Tuning a minibinder against a Legionella AAA domain protein

The target is a NadR/Ttd14 AAA domain-containing protein from Legionella: MIQTNWCVITGGPSSGKTTLINHLAELGYKTAPEIARFYINQLLSHDKKTLQEIKHDILWLQRKILNIMLRRERNLPKKDLIFFDRGTPDSIGYFRFHHLDETHVVRACRYLRYKKIFFCHPLPVVPDTIRDEDDVTAKKISDCIYNAYVGLNYPVIELPATSIKERLEIILSHVDT

The starting design is a minibinder of 63 residues: QRSTAEQLVFLGIAIYLEFNDDDESRASFESFEAWVRRTSRSYGLDGYSVEEIKRLFDSFKRR

This is the structural model for those sequences.
Amino acid sequence: MIQTNWCVITGGPSSGKTTLINHLAELGYKTAPEIARFYINQLLSHDKKTLQEIKHDILWLQRKILNIMLRRERNLPKKDLIFFDRGTPDSIGYFRFHHLDETHVVRACRYLRYKKIFFCHPLPVVPDTIRDEDDVTAKKISDCIYNAYVGLNYPVIELPATSIKERLEIILSHVDT
Amino acid sequence: QRSTAEQLVFLGIAIYLEFNDDDESRASFESFEAWVRRTSRSYGLDGYSVEEIKRLFDSFKRR
Repeated sequence: MIQTNWCVITGGPSSGKTTLINHLAELGYKTAPEIARFYINQLLSHDKKTLQEIKHDILWLQRKILNIMLRRERNLPKKDLIFFDRGTPDSIGYFRFHHLDETHVVRACRYLRYKKIFFCHPLPVVPDTIRDEDDVTAKKISDCIYNAYVGLNYPVIELPATSIKERLEIILSHVDT
Repeated sequence: QRSTAEQLVFLGIAIYLEFNDDDESRASFESFEAWVRRTSRSYGLDGYSVEEIKRLFDSFKRR
């Protein structure tokens, strides 16, 4: 097992992770962007696949995303402080959410160890008369991801559903001390 | 800034290899460069010299 100086910012979809990553980059920290957005955009634009075709084979998509994560991690400097927008245990969360066999994913996550895990709790949803099914799905994915990191014995530093400023203060207090 | 470009180049190489079902031993800079020109400006390579991108590609392969 390789110990890294890498920190993960994780959470469910639409939990504010990318905003935090962008602010850390503006402050001068090294960051590693979320893979899924780039890869799906390549499938849509280059292979001219529809979003429905991509979603049809979730196992294939999740395997590709994991493989891209592993290829990138093999070539990043392990002793540098780098903030990742998601880590490999996020894939455990997605495999569990989709009821897919996660054995190979769990094995892949034991190759290296992140320094710190920051978990973005879902941001407050403005109540309306009908709850969006996507919000329920996002919560389930969020729980699967949280439990994936805990199941690998990571101490999870929780970022409450508060301002970006408060979340950044928590992150920096754990990095600069 | 330079660190951000390095991360984008390495992400691009990782996607290129996985998209083409290639391993690092078969990959070439010429194939990677052609793929990037065909696919997207999203990798932010326009601001970097061909020599710099090639150096990063070769560094990726040595690992």

The binder's first helix lies across a mostly helical site. There the target offers hydrophobic I35, F38, Y39 and I68, basic K64, R71 and R72, polar Q42 and H46, and loop residues K30, T31 and L76. The binder's second helix and tail add further contacts. All structures and binding effects described here are computed predictions, and none was measured at the bench.

What does I15M+E18D+F19D do? Binder I15 rests on target F38, Y39 and I68, E18 forms salt bridges with target K64 and R71, and F19 lies against target Y39, L43, H46 and D47. The variant is predicted to bind far more weakly than the start, with no reliable placement. A shorter acid at 18 and a charge replacing the ring at 19 could both hurt, but their effects cannot be separated.

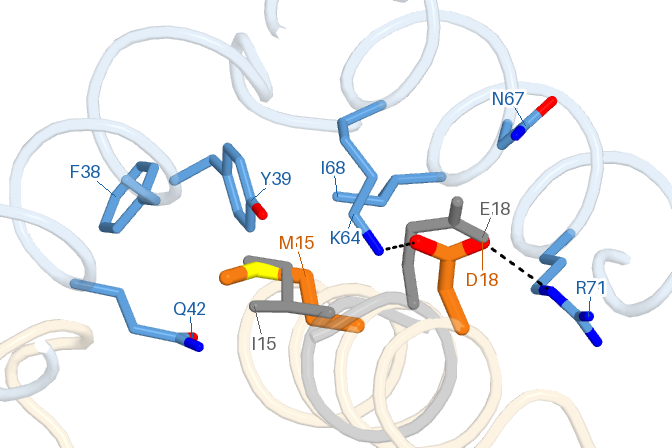
E18D and I15M, with old side chains gray, new ones orange, and target residues including F38, Y39, K64 and R71 blue. In every panel, a dashed line is a polar contact in that particular model; the text follows the consensus of the predictions, so the two can differ.

Can E18K keep the hold that glutamate has on target K64 and R71, and its hydrogen bond to target N67? This mutation is expected to reduce affinity sharply, and the pose becomes uncertain. Lysine probably trades attraction for repulsion between the basic side chains.

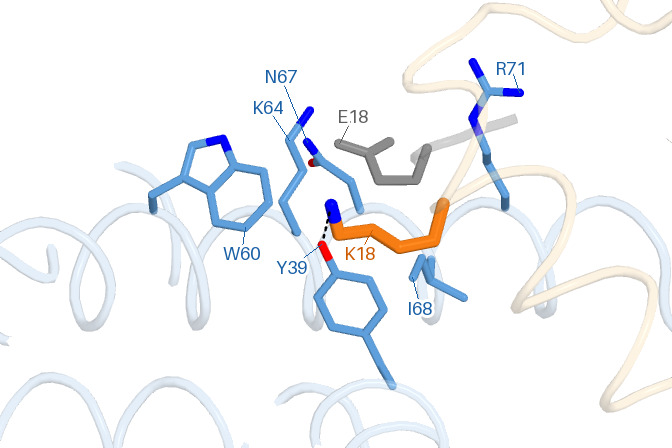
E18K beside target K64, N67, I68 and R71.

How about D21Q+F60L, where binder D21 grazes target K64 and F60 leans on target N75? The variant ranks worse, without a dependable pose. Leucine may cover less surface than the flat ring, though the lost negative charge could also matter.

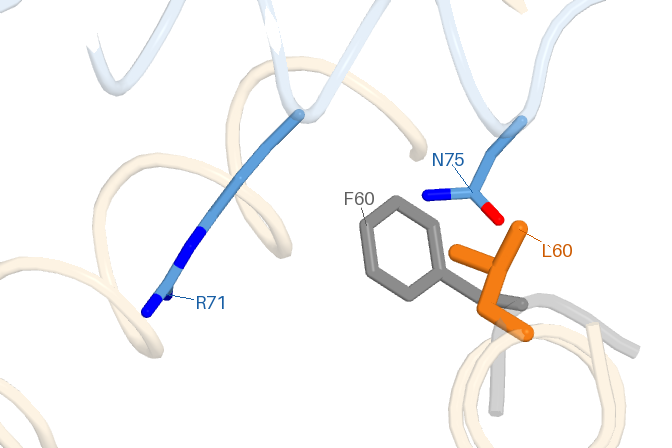
F60L with target R71 and N75.

What follows from T39V, given that this second-helix threonine hydrogen-bonds to target Q42 and touches target H46? It is predicted to weaken binding greatly, leaving no clear docking position. Valine has nearly the same shape but no hydroxyl, which suggests that a polar group is useful here.

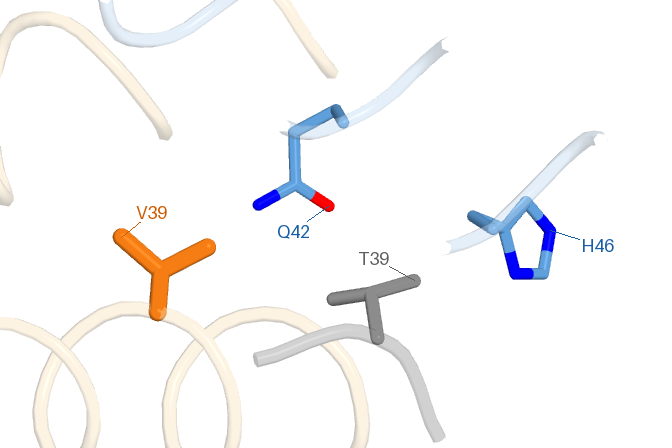
T39V next to target Q42 and H46.

Does L11Y+L17K suit the site? Binder L11 nestles against target I35 and F38, and L17 against target R71. The pair underperforms badly in silico and yields no trustworthy complex. Tyrosine may crowd the hydrophobic patch, and lysine may be repelled by the arginine.

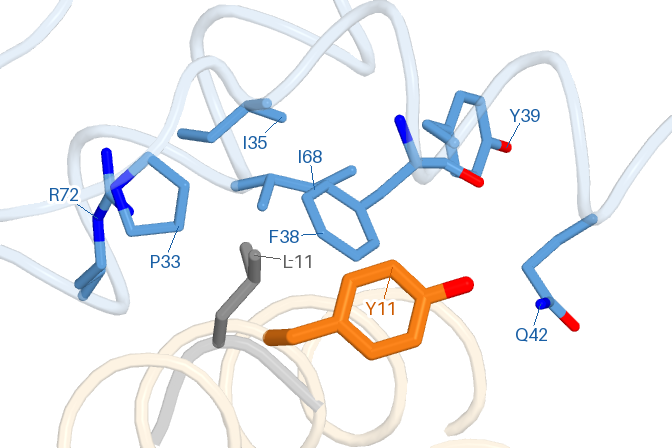
L11Y among target P33, I35, F38 and I68.

What happens with S42D+F60L+R63G? Binder F60 meets target N75, while S42 only brushes target F38, and R63 skims target R74 and N75. The variant is predicted to bind more weakly, and its placement is unsure. Both variants containing F60L lose ground, which casts suspicion on it without isolating it.

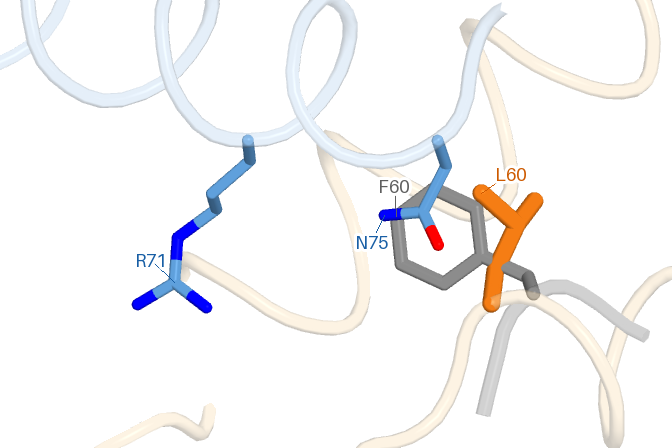
F60L near target R71 and N75.

Would F60P alone preserve the tail's contact with target N75? It ranks far worse, with no settled pose. Proline removes the aromatic surface and restricts the backbone, and either change might keep the tail from lying against the target.

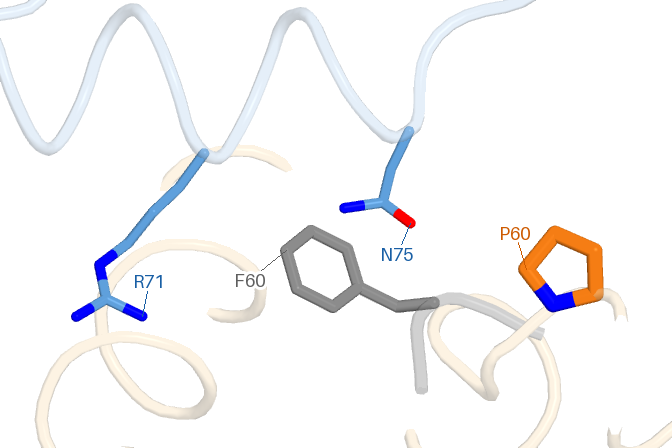
F60P alongside target R71 and N75.

How does L8F+L11R fare, when both leucines touch target F38 and L11 also meets target I35? It is expected to reduce affinity greatly, and no reliable contacts emerge. Burying arginine's charge against nonpolar side chains is a likely cost, although the larger ring at 8 may contribute.

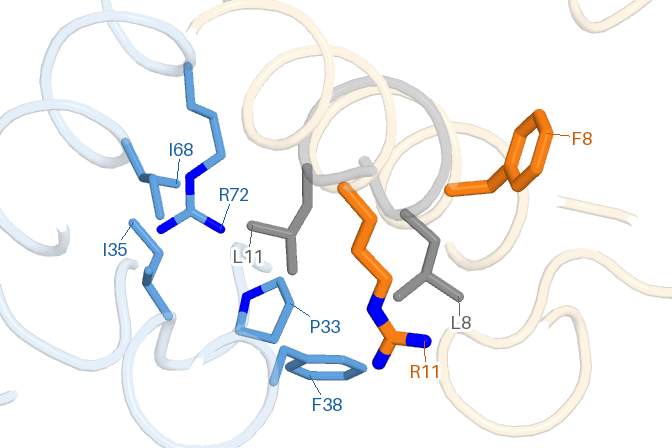
L11R and L8F with target P33, I35, F38 and R72.

What about L11K+I15M+E18M? Binder L11 and I15 cover the patch around target F38, and E18 pairs with target K64 and R71. Predicted binding is much weaker, and the binder finds no convincing position. Plausibly the chemistry is mismatched twice, with a charge facing hydrophobic residues and a neutral chain facing basic ones. The effect of I15M itself is unknown.

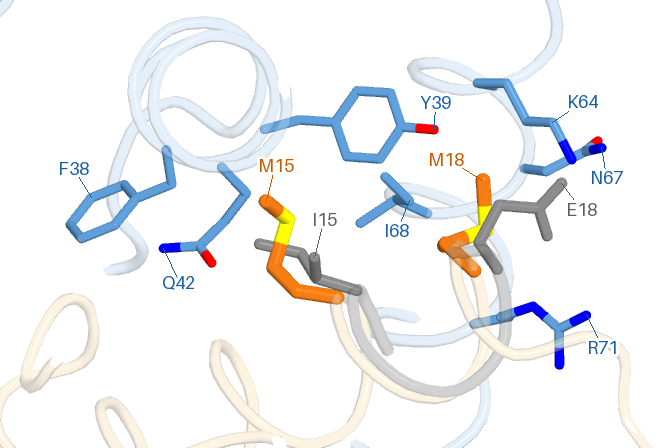
E18M and I15M facing target F38, Y39, K64 and R71.

Where does A14K+R63N lead? Binder A14 sits against target R72, and R63 lightly touches target R74 and N75. The variant ranks far worse than the start, which is still the running best, and its pose is unresolved. A long, positive lysine probably fits poorly where a methyl group met an arginine, though it was not tried alone.

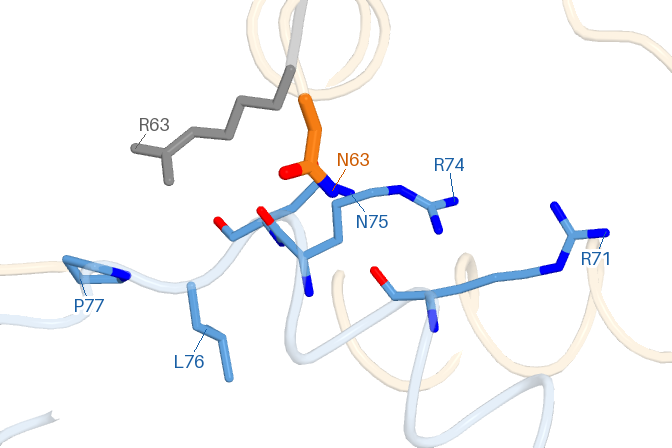
R63N near target R71, R74 and N75.

What comes of L17Y+R63N, with L17 resting on target R71 and R63 at the fringe of target R74 and N75? The variant is predicted to bind more tightly and becomes the running best. Y17 keeps the contact with target R71, and N63 grazes target R74. The backbones of binder K61 and R62 gain hydrogen bonds to target N75 and R74 respectively, although R62 also nears the like charge of target R71. An aromatic face often suits arginine, and removing a positive charge may let the tail settle, so either mutation could be responsible.

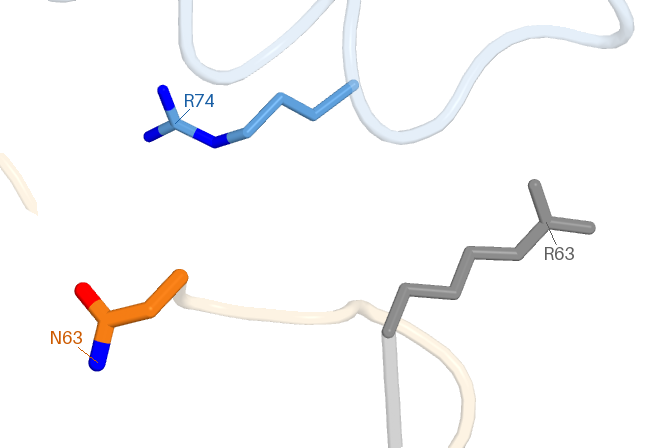
R63N beside target R74.

Does S3N matter, at a serine that touches target K30? It outperforms the running best in silico and is carried forward. N3 hydrogen-bonds to the backbone of target A25 and Y29 and contacts target G28, while binder Q7 gains a hydrogen bond to the backbone of target T31. Some contacts elsewhere lapse, including the bond from binder T39 to target Q42. The longer amide seems to reach backbone groups that serine could not.

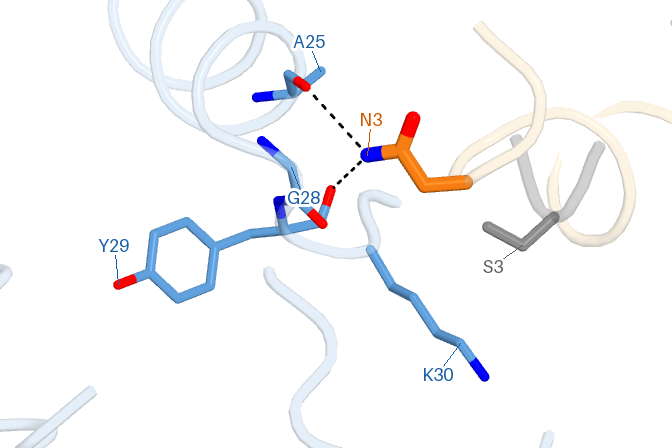
S3N with target A25, G28, Y29 and K30.

What is the effect of Y17L+D21K? In the running best, Y17 lies on target R71 and D21 forms a salt bridge with that same arginine. The pair is predicted to weaken binding markedly. L17 still touches the arginine, but K21 sits near the positive target K64. The tail gains hydrogen bonds while binder N3 loses its own. Charge reversal is a likely cause, perhaps compounded by losing the ring.

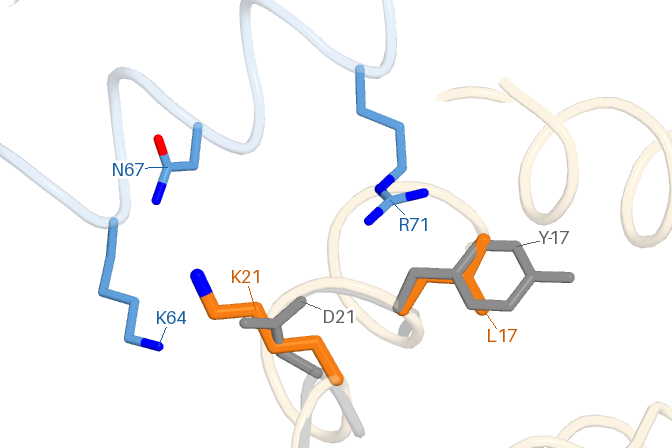
D21K and Y17L near target K64, N67 and R71.

Can glutamine, through Y17Q, take over the tyrosine's contact with target R71? The variant ranks far worse and cannot be placed with confidence. A flexible polar chain presumably gives the arginine less to rest on than tyrosine or leucine does.

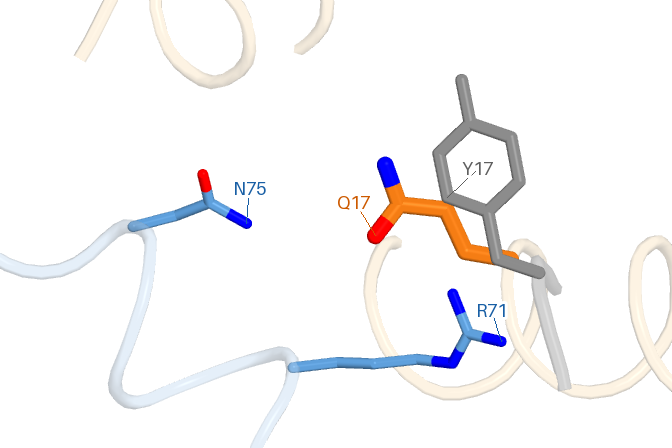
Y17Q next to target R71 and N75.

How is E18R received in glutamate's place among target K64, N67, I68 and R71? It is expected to reduce affinity steeply, with no credible pose. As with lysine, a positive charge here probably meets repulsion where the salt bridges used to be.

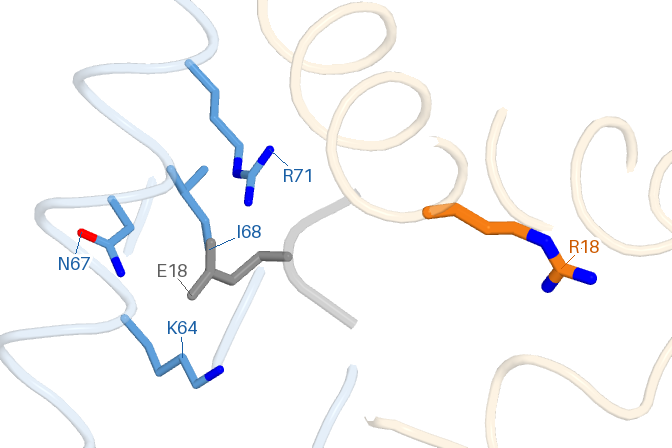
E18R among target K64, N67, I68 and R71.

What does Q7F bring, where glutamine hydrogen-bonds to the backbone of target T31 and touches target A32 and L76? The variant is predicted to bind far more weakly, and its contacts are uncertain. The hydrogen bond is necessarily lost, but the rigid ring may also simply be too bulky for this spot.

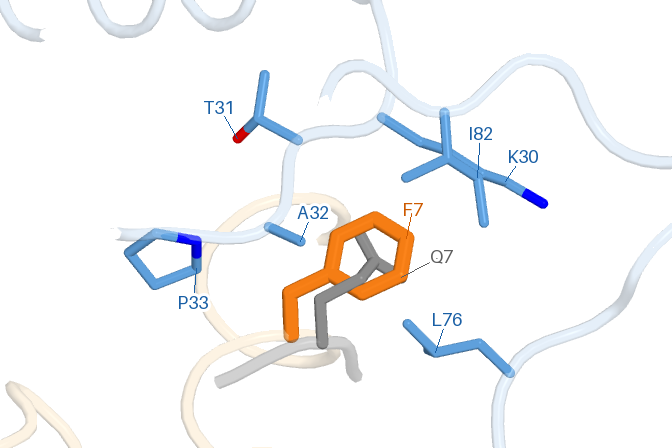
Q7F with target T31, A32, L76 and I82.

And Q1F+R41E+R62E? Binder Q1 skims target A25 and E26, R41 leans on target F38, and R62 bonds through its backbone to target R74 while lying near target R71. The variant underperforms heavily in silico. F1 reaches target L76, but neither glutamate holds a steady contact, and binder N3 loses its hydrogen bonds. The lost contacts may outweigh any relief of charge repulsion, with no single mutation clearly to blame.

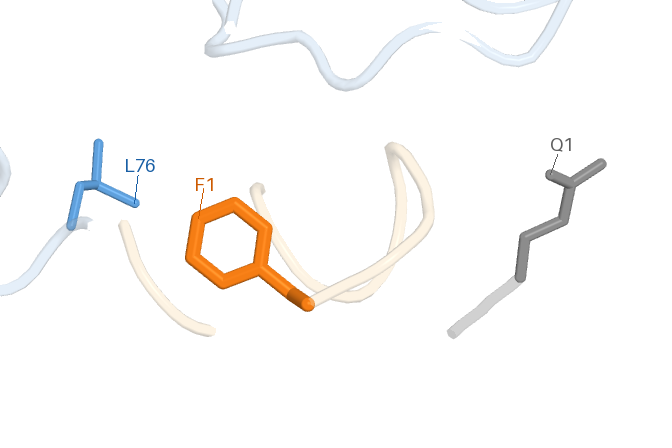
Q1F beside target L76.

How does Q7M+G12M+A34K compare? Binder Q7 engages target T31, A32 and L76, whereas G12 and A34 have no lasting contact with the target. The combination is predicted to strengthen binding and becomes the running best. M7 lies along target K30, T31, A32 and L76, M12 just reaches target Q42, and K34 stays clear of the interface. The hydrogen bonds from binder positions 3 and 7 disappear. Flexible methionine may fit where phenylalanine could not, and replacing glycine may steady the first helix, but neither idea is tested alone.

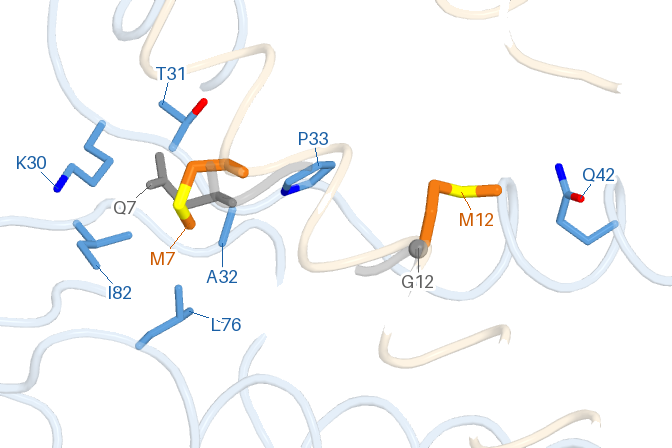
Q7M and G12M with target K30, T31, A32, Q42 and L76.

What results from F19R+T39Q+D58E? Binder F19 now touches target Y39, Q42, L43 and H46, T39 again hydrogen-bonds to target Q42, and D58 has no regular partner. The variant ranks about the same and is not carried forward. R19 forms a salt bridge with target D47, while Q39 keeps the bond to target Q42 and touches target H46. The new charge pair may offset the lost aromatic packing.

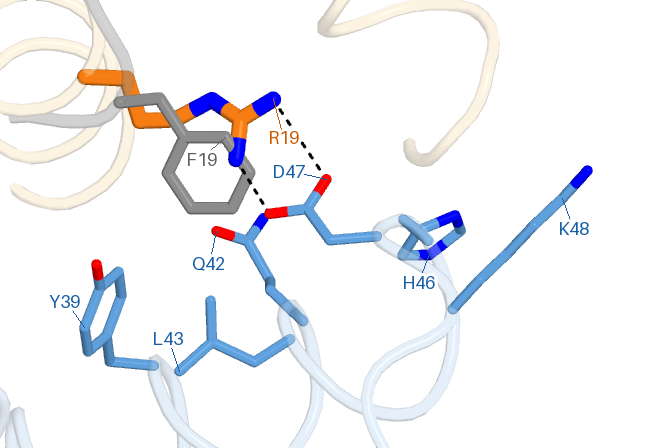
F19R near target Y39, L43, H46 and D47.

The best design overall carries S3N+Q7M+G12M+L17Y+A34K+R63N, ranks far better than the start, and has a confidently predicted interface: QRNTAEMLVFLMIAIYYEFNDDDESRASFESFEKWVRRTSRSYGLDGYSVEEIKRLFDSFKRN

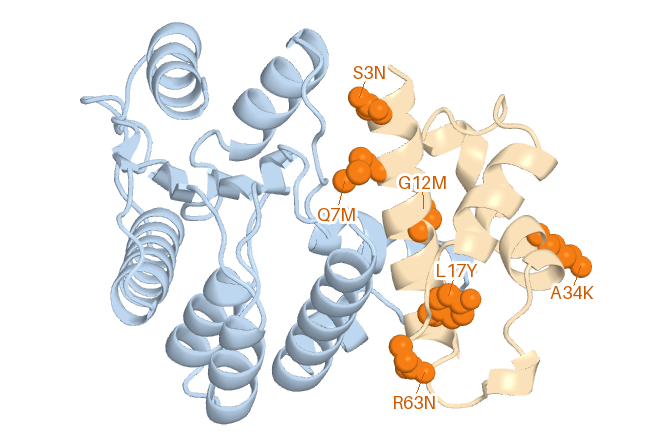
The whole final complex, with the target pale blue, the binder pale orange, and side chains that differ from the start as orange spheres.

The predictions favor a first helix with a nonpolar face, where binder L8, L11 and I15 cover the patch around target F38, F10 meets target L76, and small A14 fits against target R72. Every variant with tyrosine or a positive charge at 11, or lysine at 14, ranks far worse, though always alongside other mutations.

Toward target K64 and R71, they favor glutamate at binder position 18, with tyrosine at 17 and aspartate retained at 21. Positive side chains in this region are best avoided, most clearly at 18. Binder position 39 appears to need a hydrogen-bonding side chain for target Q42, and the tail does best with phenylalanine at 60 and its backbone bonded to the target around R71 to N75.

The edges allow more choice. Binder position 7 accepts glutamine or methionine but not phenylalanine. Asparagine is favored over serine at 3, although its hydrogen bonds do not persist in the final design. Position 19 seems able to use either a ring against target Y39 and L43 or an arginine paired with target D47.